Interviewer: The target is the stress-response A/B barrel domain-containing protein from Hydnomerulius pinastri MD-312.

Target sequence: MASPTHALPPIIAMPIHHTVLLKLKQGVSLADIEKVKSSLFSLPSKIPAFTSAKAGKTIPHALDHGFDTGVIFEFKDEDALMNGYMPHKAHTDYAEETAQYIEGQSCIQPTST

Starting binder sequence: NRLKMRMAEAEFYVMVLRRAAESGKPNAPEVKENFYRQIERTMPSLPPELQEAIRKAIEAIKKGDEEGFDKLFEALKELIRRVAERAQ

Structure prediction before any mutation:
């Protein structure tokens, strides 16, 4: 929770962690798998709304649940995710270019305790 | 907030579906199939008025009605904004 230091807290200052897990179609070549991953991992450099991104190597449960890779994308607030990232041309270009290789895609909420 | 995310996803799916329908690229049929599936998975979680707006936009895509789609997609975006405001 952000702490107010000089005024009432902002209404919308809640960082968003958007987890994306991918399952690729059977028979997709290793070269095409790497192409999909590279395209996905390139989005933070193309889209100003990102504050950070973590690669699938740091998301161990993705492989355990049948997903081939995953990312955690971070945005400063809901607006950045919904209006800065989701409709961005780089994101829609990625989706169009890679859809033929993807069997399934899931956005998973982080488990909290 | 979950509703806002699903609405943003649905708008995104419709946008990519439209681009695939216009593109003529060899992968266009597979892109369309993927995003029709994503829309169908998302649809039940949306208010009925949004479901209807999305169906109209998809029908315009299937008919190749470019001008009709443009008007329907702008209407869909406006409806999403209004629903998001009501949801606080």
């Amino acid at each position: 929770m952000a702490s107010p230091t000089h005024a009432l807290p902002p209404i919308i200052a809640m960082p968003i962690h958007h987890t994306v897990l991918l399952k690729l179609k059977q028979g997709v070549s290793l070269a095409d798998i790497e192409k999909v991953k590279s395209s996905l991992f390139s989005l933070p450099s193309k889209i100003p709304a990102f504050t950070s991104a973590k690669a699938g190597k740091t998301i161990p449960h993705a492989l355990d649940h049948g997903f081939d890779t995953g990312v955690i994308f971070e945005f400063k607030d809901e607006d950045a995710l919904m209006n800065g990232y989701m409709p961005h041309k780089a994101h829609t270009d990625y989706a169009e270019e890679t859809a033929q290789y993807i069997e399934g895609q899931s956005c998973i909420q982080p488990t909290s305790t | 907030n979950r509703l806002k995310m699903r609405m943003a996803e649905a708008e995104f799916y419709v946008m990519v579906l439209r681009r695939a329908a216009e593109s003529g690229k060899p992968n266009a049929p597979e892109v369309k199939e993927n995003f029709y599936r994503q829309i169908e998975r998302t649809m039940p979680s949306l208010p009925p008025e949004l479901q209807e707006a999305i169906r109209k936009a998809i029908e315009a895509i299937k008919k190749g009605d470019e001008e009709g789609f443009d008007k329907l997609f702008e209407a869909l975006k406006e409806l999403i904004r209004r629903v998001a405001e009501r949801a606080q």

Designer: Every structure and outcome here is computed, and none is measured.

Interviewer: The first trial is R19L. Binder R19, in helix 1, hydrogen-bonds to target T92 and forms salt bridges with target D93 and E96. Would you expect leucine to loosen the binder's hold?

Designer: Yes, the predicted hold loosens greatly, and no reliable binding pose emerges. Leucine probably fails because it offers this acidic patch neither a positive charge nor a hydrogen-bond donor.

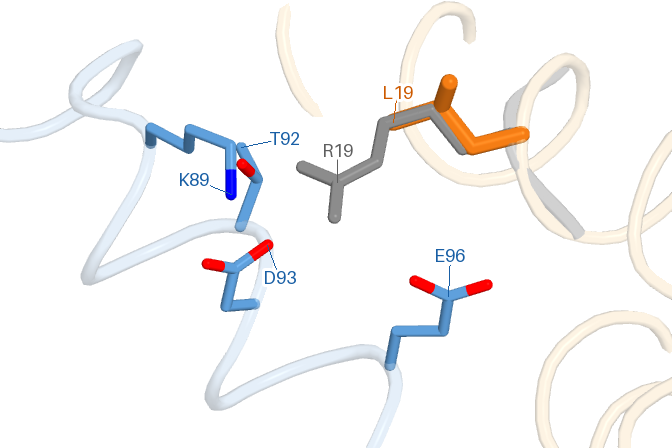
R19L overlaid on the earlier pose, with the old side chain gray, the new one orange and target K89, T92, D93 and E96 blue. These views use one predicted model apiece and draw its polar contacts as dashes; the text follows the consensus of the predictions, so the two can differ.

Interviewer: Binder A8, in helix 1, rests against target M82. Should A8D bind worse than the baseline, our best design so far?

Designer: Yes, it is predicted to bind far worse, with no dependable pose. Aspartate likely forces a charge into a close, nonpolar contact.

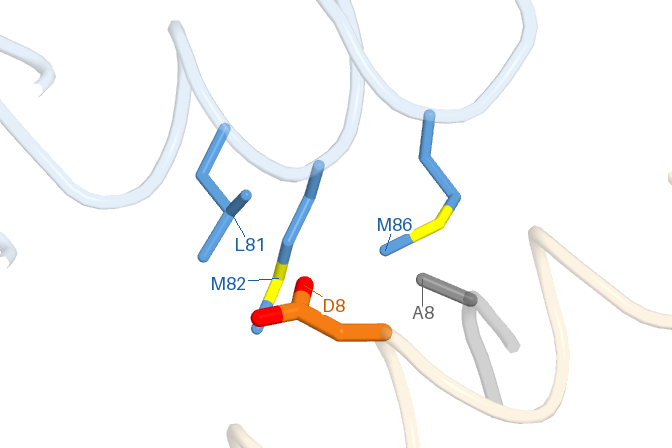
A8D overlaid on the earlier pose, beside target L81, M82 and M86.

Interviewer: In binder helix 1, F12 touches target M86, H91, T92 and A95, and R19 holds the acidic patch. In helix 2, E30 meets target Q100 and R37 hydrogen-bonds to the target E103 backbone. Does F12I/R19Y/E30Y/R37Y leave binding intact?

Designer: No, predicted binding is severely impaired, and the binder's placement becomes uncertain. Losing the R19 charge could be enough, though the replacements cannot be judged separately.

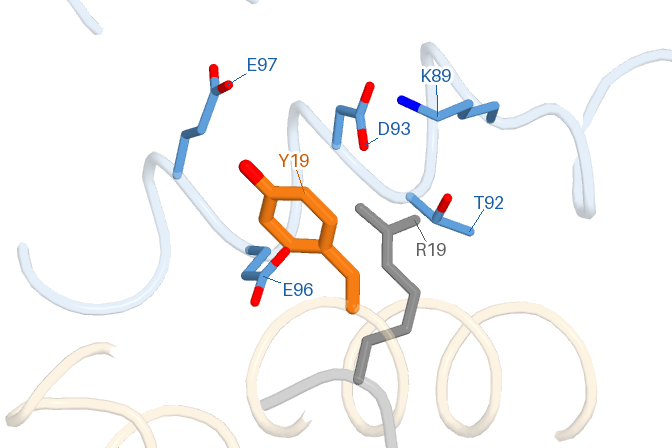
R19Y overlaid on the earlier pose, near target K89, T92, D93, E96 and E97.

Interviewer: Binder A20, in helix 1, only grazes target E96. Where does A20I stand relative to the baseline?

Designer: Far behind in predicted binding, without a trustworthy pose. So faint a contact explains little, but there may be no room for a branched side chain.

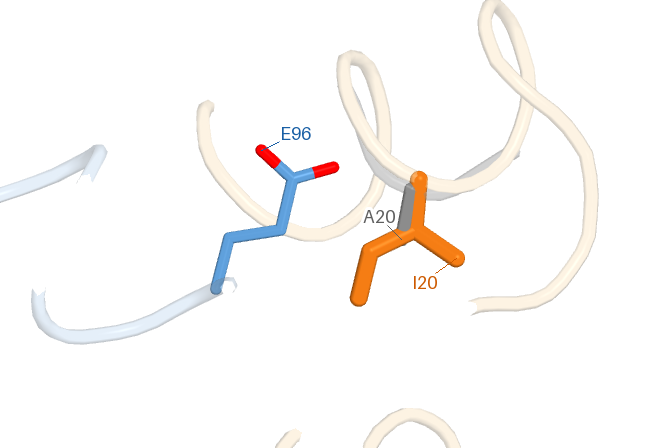
A20I overlaid on the earlier pose, beside target E96.

Interviewer: Binder loop residues S23 and K25 brush target E96, while E11 in helix 1 and Y36 in helix 2 have no consistent target contact. Would you expect E11R/S23K/K25R/Y36E to loosen the hold?

Designer: No, the predicted hold tightens greatly, and this becomes the baseline. Binder R25 forms a salt bridge with target E96, which gains a contact with binder P26 and loses that with V16. The other new residues make no lasting target contact. Better charge pairing may contribute, but no replacement can take the credit alone.

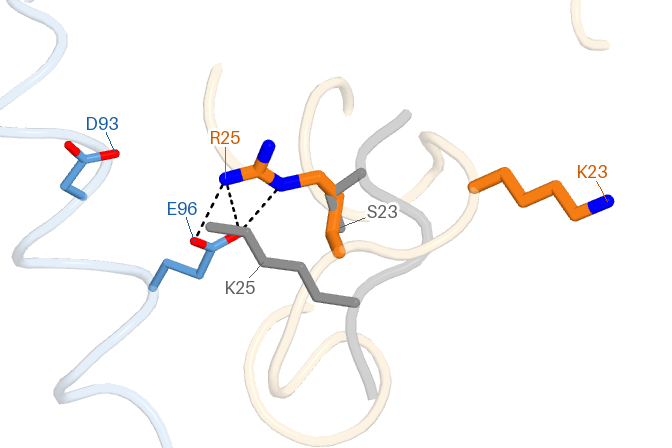
K25R and S23K near target D93 and E96, with the old binder overlaid on the new pose.

Interviewer: Binder K4, in helix 1, forms a salt bridge with target E78. Should K4R bind worse than the baseline?

Designer: No, predicted binding is about the same, so K4 stays. Arginine keeps the bridge and also leans on target M82, suggesting that either positive side chain serves.

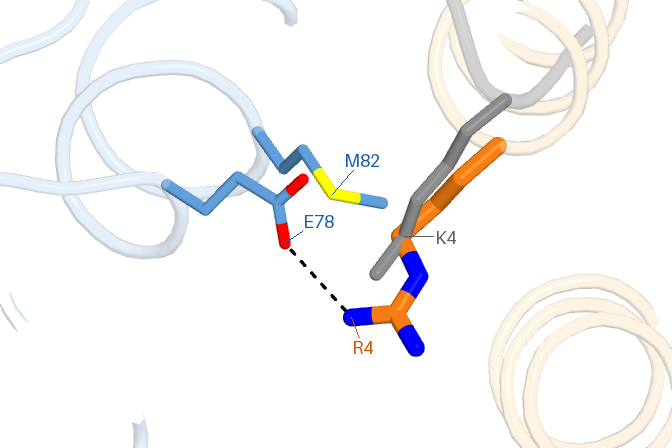
K4R beside target E78 and M82.

Interviewer: Binder E9, in helix 1, skims target H18 and C107. Binder R25 pairs with target E96, whose backbone accepts a hydrogen bond from binder N27, and K77 in binder helix 4 grazes target N83. Does E9Y/R25N/N27H/K77H leave binding intact?

Designer: Yes, predicted binding is essentially untouched, and the baseline stays. Y9 hydrogen-bonds to target H18 and touches target M86 and C107. N25 hydrogen-bonds to target E96, H27 lies against target E96 and E97, and H77 has no steady partner. The gains may offset losses such as the R25 salt bridge.

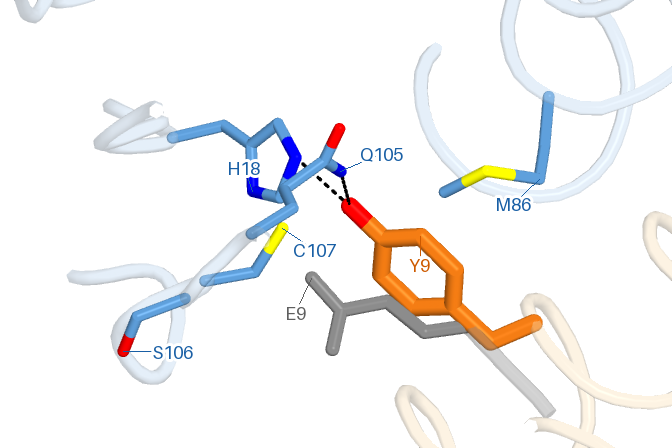
E9Y among target H18, M86, Q105, S106 and C107.

Interviewer: With binder E9 again just reaching target H18 and C107, where does E9D stand?

Designer: Far behind the baseline in predicted binding, with no reliable pose. Those light contacts do not explain it. Aspartate keeps the charge but favors helices less, so it might unsettle helix 1.

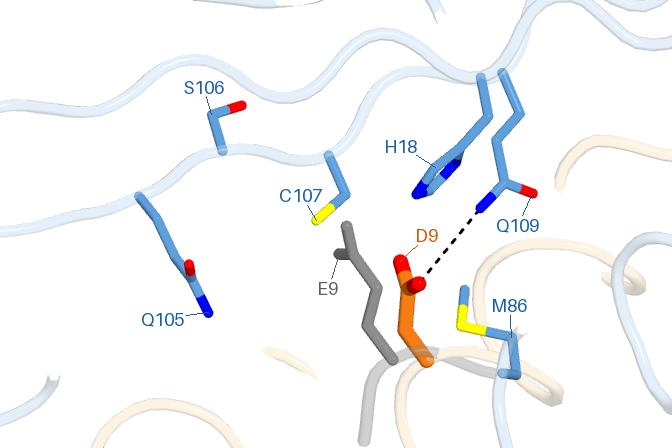
E9D near target H18, M86, Q105, S106, C107 and Q109.

Interviewer: Would you expect N27D to loosen the hold, given that this binder loop asparagine hydrogen-bonds to the target E96 backbone?

Designer: Yes, the computed hold loosens sharply. D27 has no stable target contact, and binder P26 and V31 lose touch with target E96, despite new contacts from binder R11 and V16. Aspartate cannot donate the hydrogen bond, and the acidic surface probably repels it.

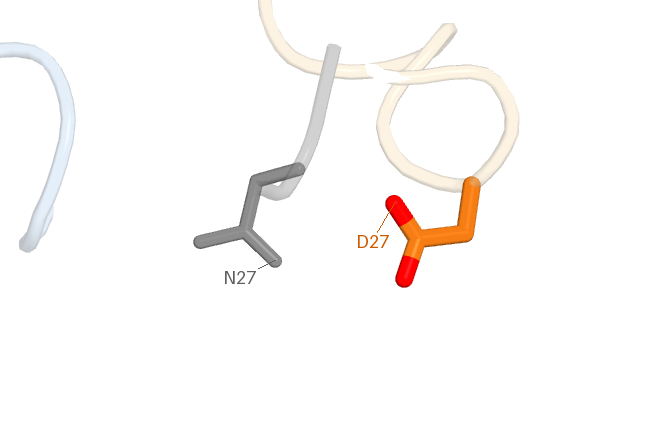
N27D, with the old binder overlaid on the new pose and no target residue near enough to draw.

Interviewer: Binder N1 has no regular target partner, A8 meets target M82, F12 sits among target M86, H91, T92 and A95, and R19 bridges to target D93 and E96. Should N1D/A8N/F12L/R19Y bind worse than the baseline?

Designer: Yes, far worse by prediction, and its placement is unresolved. Removing the arginine and putting a larger, polar residue at position 8 are plausible causes, though neither is isolated here.

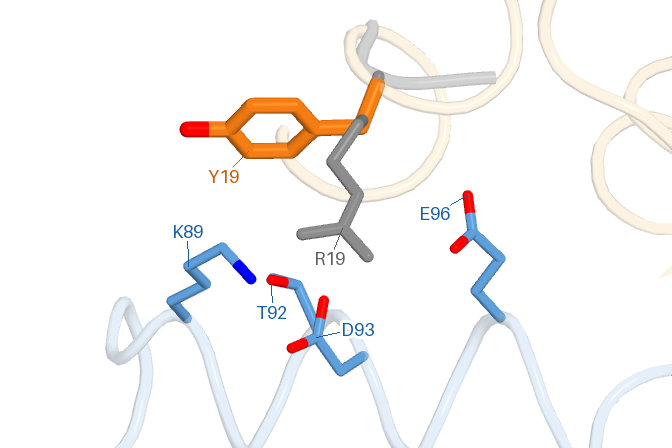
R19Y overlaid on the earlier pose, beside target K89, T92, D93 and E96.

Interviewer: F12Y/V16M/R19E/Q38Y changes those same F12 and R19 contacts. It also changes binder V16, in helix 1 against target A95, and Q38, in helix 2 just reaching target E103 and G104. Does it leave binding intact?

Designer: No, modelled binding suffers badly, with no credible pose. Glutamate at 19 would face target D93 and E96, so repulsion is likely, and the larger residues at 12 and 16 may add crowding.

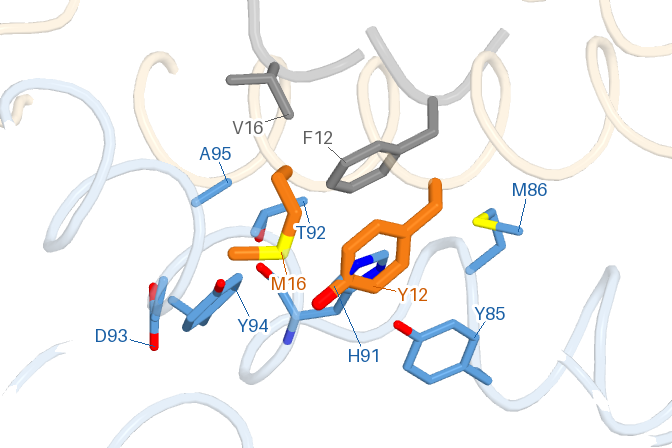
F12Y and V16M overlaid on the earlier pose, near target residues including M86, H91, T92 and A95.

Interviewer: Binder K32, in helix 2, makes no sustained contact with the target. Where does K32M stand?

Designer: Behind the baseline in predicted binding. M32 has no steady target contact either. Binder N34 loses a hydrogen bond to the target I102 backbone and binder F35 leaves target A95, while binder E30 and R37 gain contacts. The effect looks indirect, and its cause is unclear.

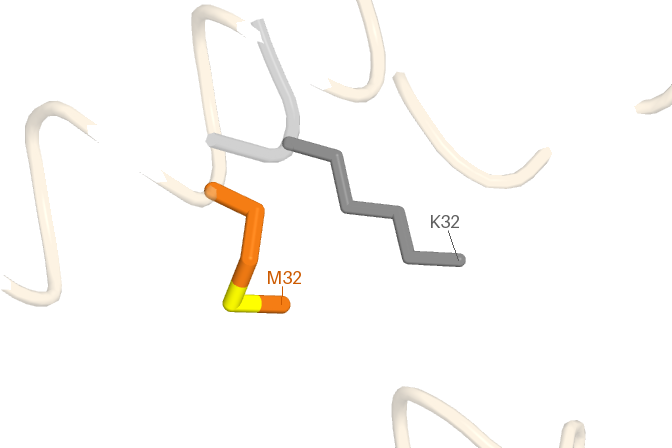
K32M, with no target residue close enough to show.

Interviewer: Binder N34, in helix 2, touches target A99 and hydrogen-bonds to the backbone of target A99 and I102. Would you expect N34R to loosen the hold?

Designer: No, it tightens the predicted hold and joins the baseline. R34 lies along target A99 and I102 and hydrogen-bonds to target Q105. Elsewhere, binder R11 gains hydrogen bonds to target N83 and the M82 backbone, while binder F12 loses target A95. Arginine's length probably lets it cover nonpolar surface and still reach a polar partner on the strand.

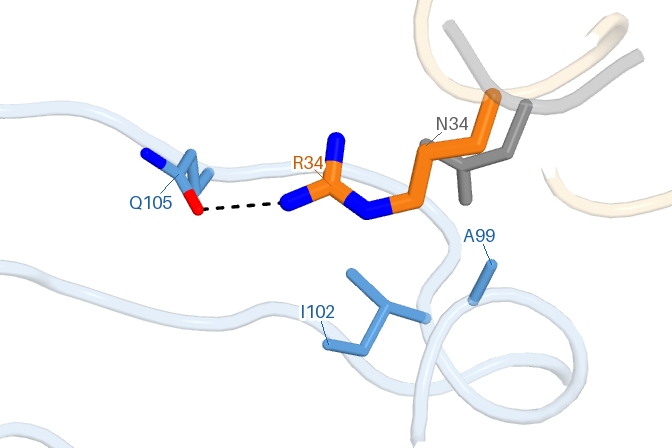
N34R beside target A99, I102 and Q105.

Interviewer: K4F/V16I/R25L/R34G replaces that arginine, along with binder K4 at target E78 and M82, V16 at target T92 and A95, and R25 at target E96. Should it bind worse than the baseline?

Designer: Yes, it is expected to bind far worse, and no clear pose emerges. Lost salt bridges, lost R34 packing and a flexible glycine in helix 2 could all contribute.

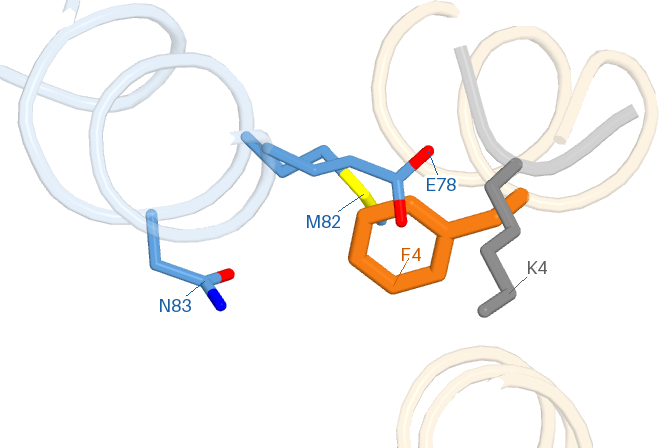
K4F overlaid on the earlier pose, near target E78, M82 and N83.

Interviewer: Binder M15, in helix 1, leans against target P87. Does M15T leave binding intact?

Designer: Yes, computed binding is essentially unchanged, and M15 stays. Threonine only brushes target T92, which suggests the P87 contact is dispensable.

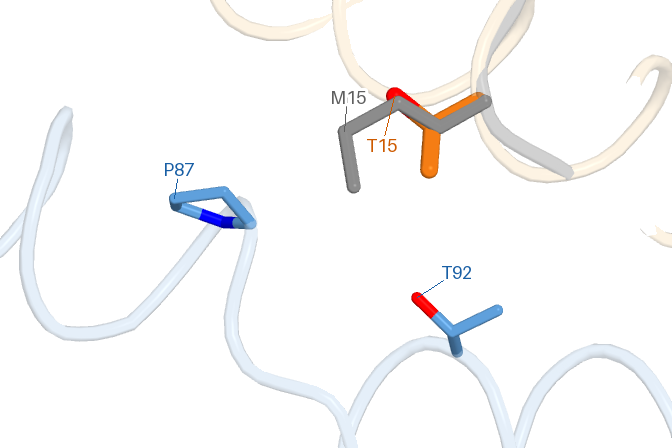
M15T near target P87 and T92.

Interviewer: Along binder helix 1, A8 touches target M82 and M86, E9 now meets target M86, F12 contacts target M86, H91 and T92, and M15 meets target P87. Where does A8L/E9K/F12Q/M15E stand?

Designer: Far behind the baseline in predicted binding, with no settled placement. Extra bulk at 8 and loss of the ring at 12 may spoil the fit around target M86, but the charge changes could matter too.

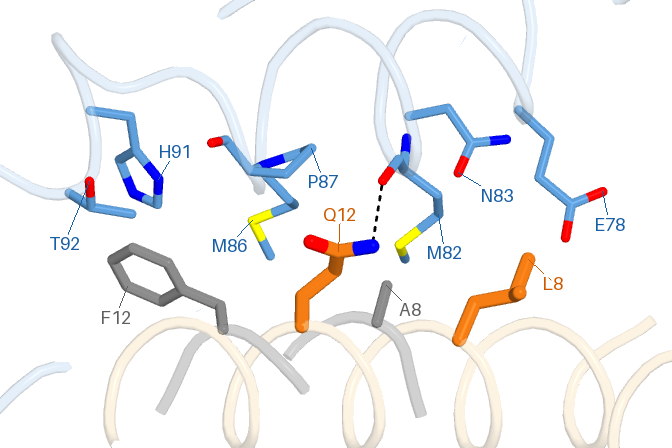
F12Q and A8L near target residues including M82, M86, H91 and T92.

Interviewer: Binder F35, in helix 2, rests on target A95. Would you expect F35M to loosen the hold?

Designer: No, the predicted hold is about the same, and F35 stays. M35 has no persistent target contact, and binder R34 loses its bond to target Q105, while binder R19 gains one to the target T92 backbone. Neither lost contact appears essential.

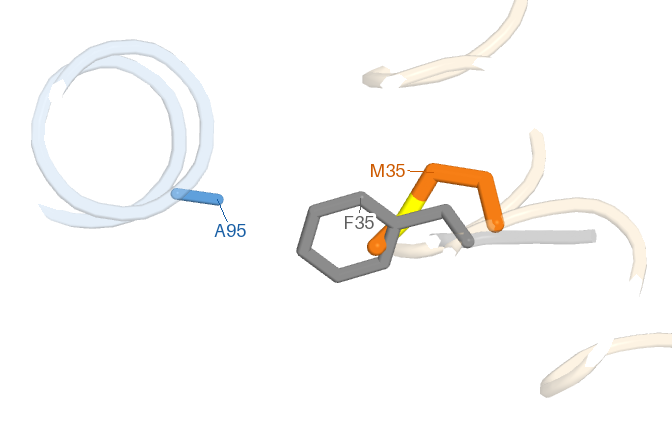
F35M near target A95.

Interviewer: Binder E9 touches target M86, R11 hydrogen-bonds to target M82 and N83, and R19 bridges to target D93 and E96, close to the target's positive K89. V31, in binder helix 2, contacts target E96 and A99. Should E9Q/R11Y/R19K/V31N bind worse than the baseline?

Designer: Yes, it is predicted to bind worse, and the pose shifts. Q9 meets target C107, Y11 keeps the backbone bond while lying against target M82 and M86, and N31 hydrogen-bonds to the target E96 backbone, which binder N27 releases. K19 engages target T92 and D93 but not E96. A poorer grip around E96 may be responsible, though no replacement is isolated.

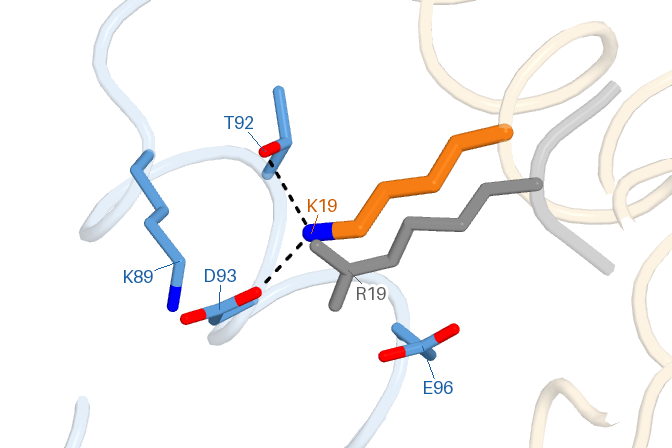
R19K beside target K89, T92, D93 and E96.

Interviewer: Which design is best overall?

Designer: The one carrying E11R/S23K/K25R/Y36E and N34R, which is predicted to bind far better than the start, with a confidently modelled interface.

Final binder sequence: NRLKMRMAEARFYVMVLRRAAEKGRPNAPEVKERFERQIERTMPSLPPELQEAIRKAIEAIKKGDEEGFDKLFEALKELIRRVAERAQ

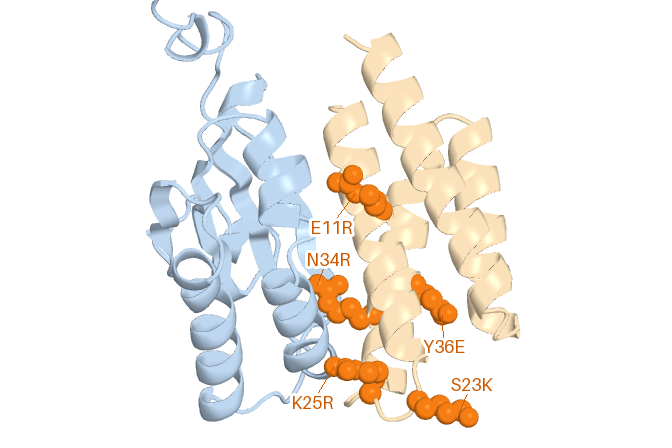
The whole final complex, with the target pale blue, the binder pale orange and side chains that differ from the start as orange spheres.

Interviewer: What does this target want from a binder?

Designer: The predictions favor positive charge and hydrogen-bond donors facing target D93 and E96. Binder R19 is the clearest case, supported by R25 and N27 in the loop. Along helix 1, they favor lysine or arginine at 4 for target E78 and a small nonpolar residue at 8 against target M82. Binder F12 seems worth keeping against target M86, H91 and T92, although it is only ever replaced alongside other residues. In helix 2, they favor arginine at 34, reaching across target A99 and I102.

Binder positions 15 and 35 tolerate threonine and methionine, respectively. The predictions argue against removing the charge at 19, placing aspartate at 8, 9 or 27, or adding isoleucine's bulk at 20. Even K32M carries a predicted cost, so a binder residue without a target contact is not necessarily free to change.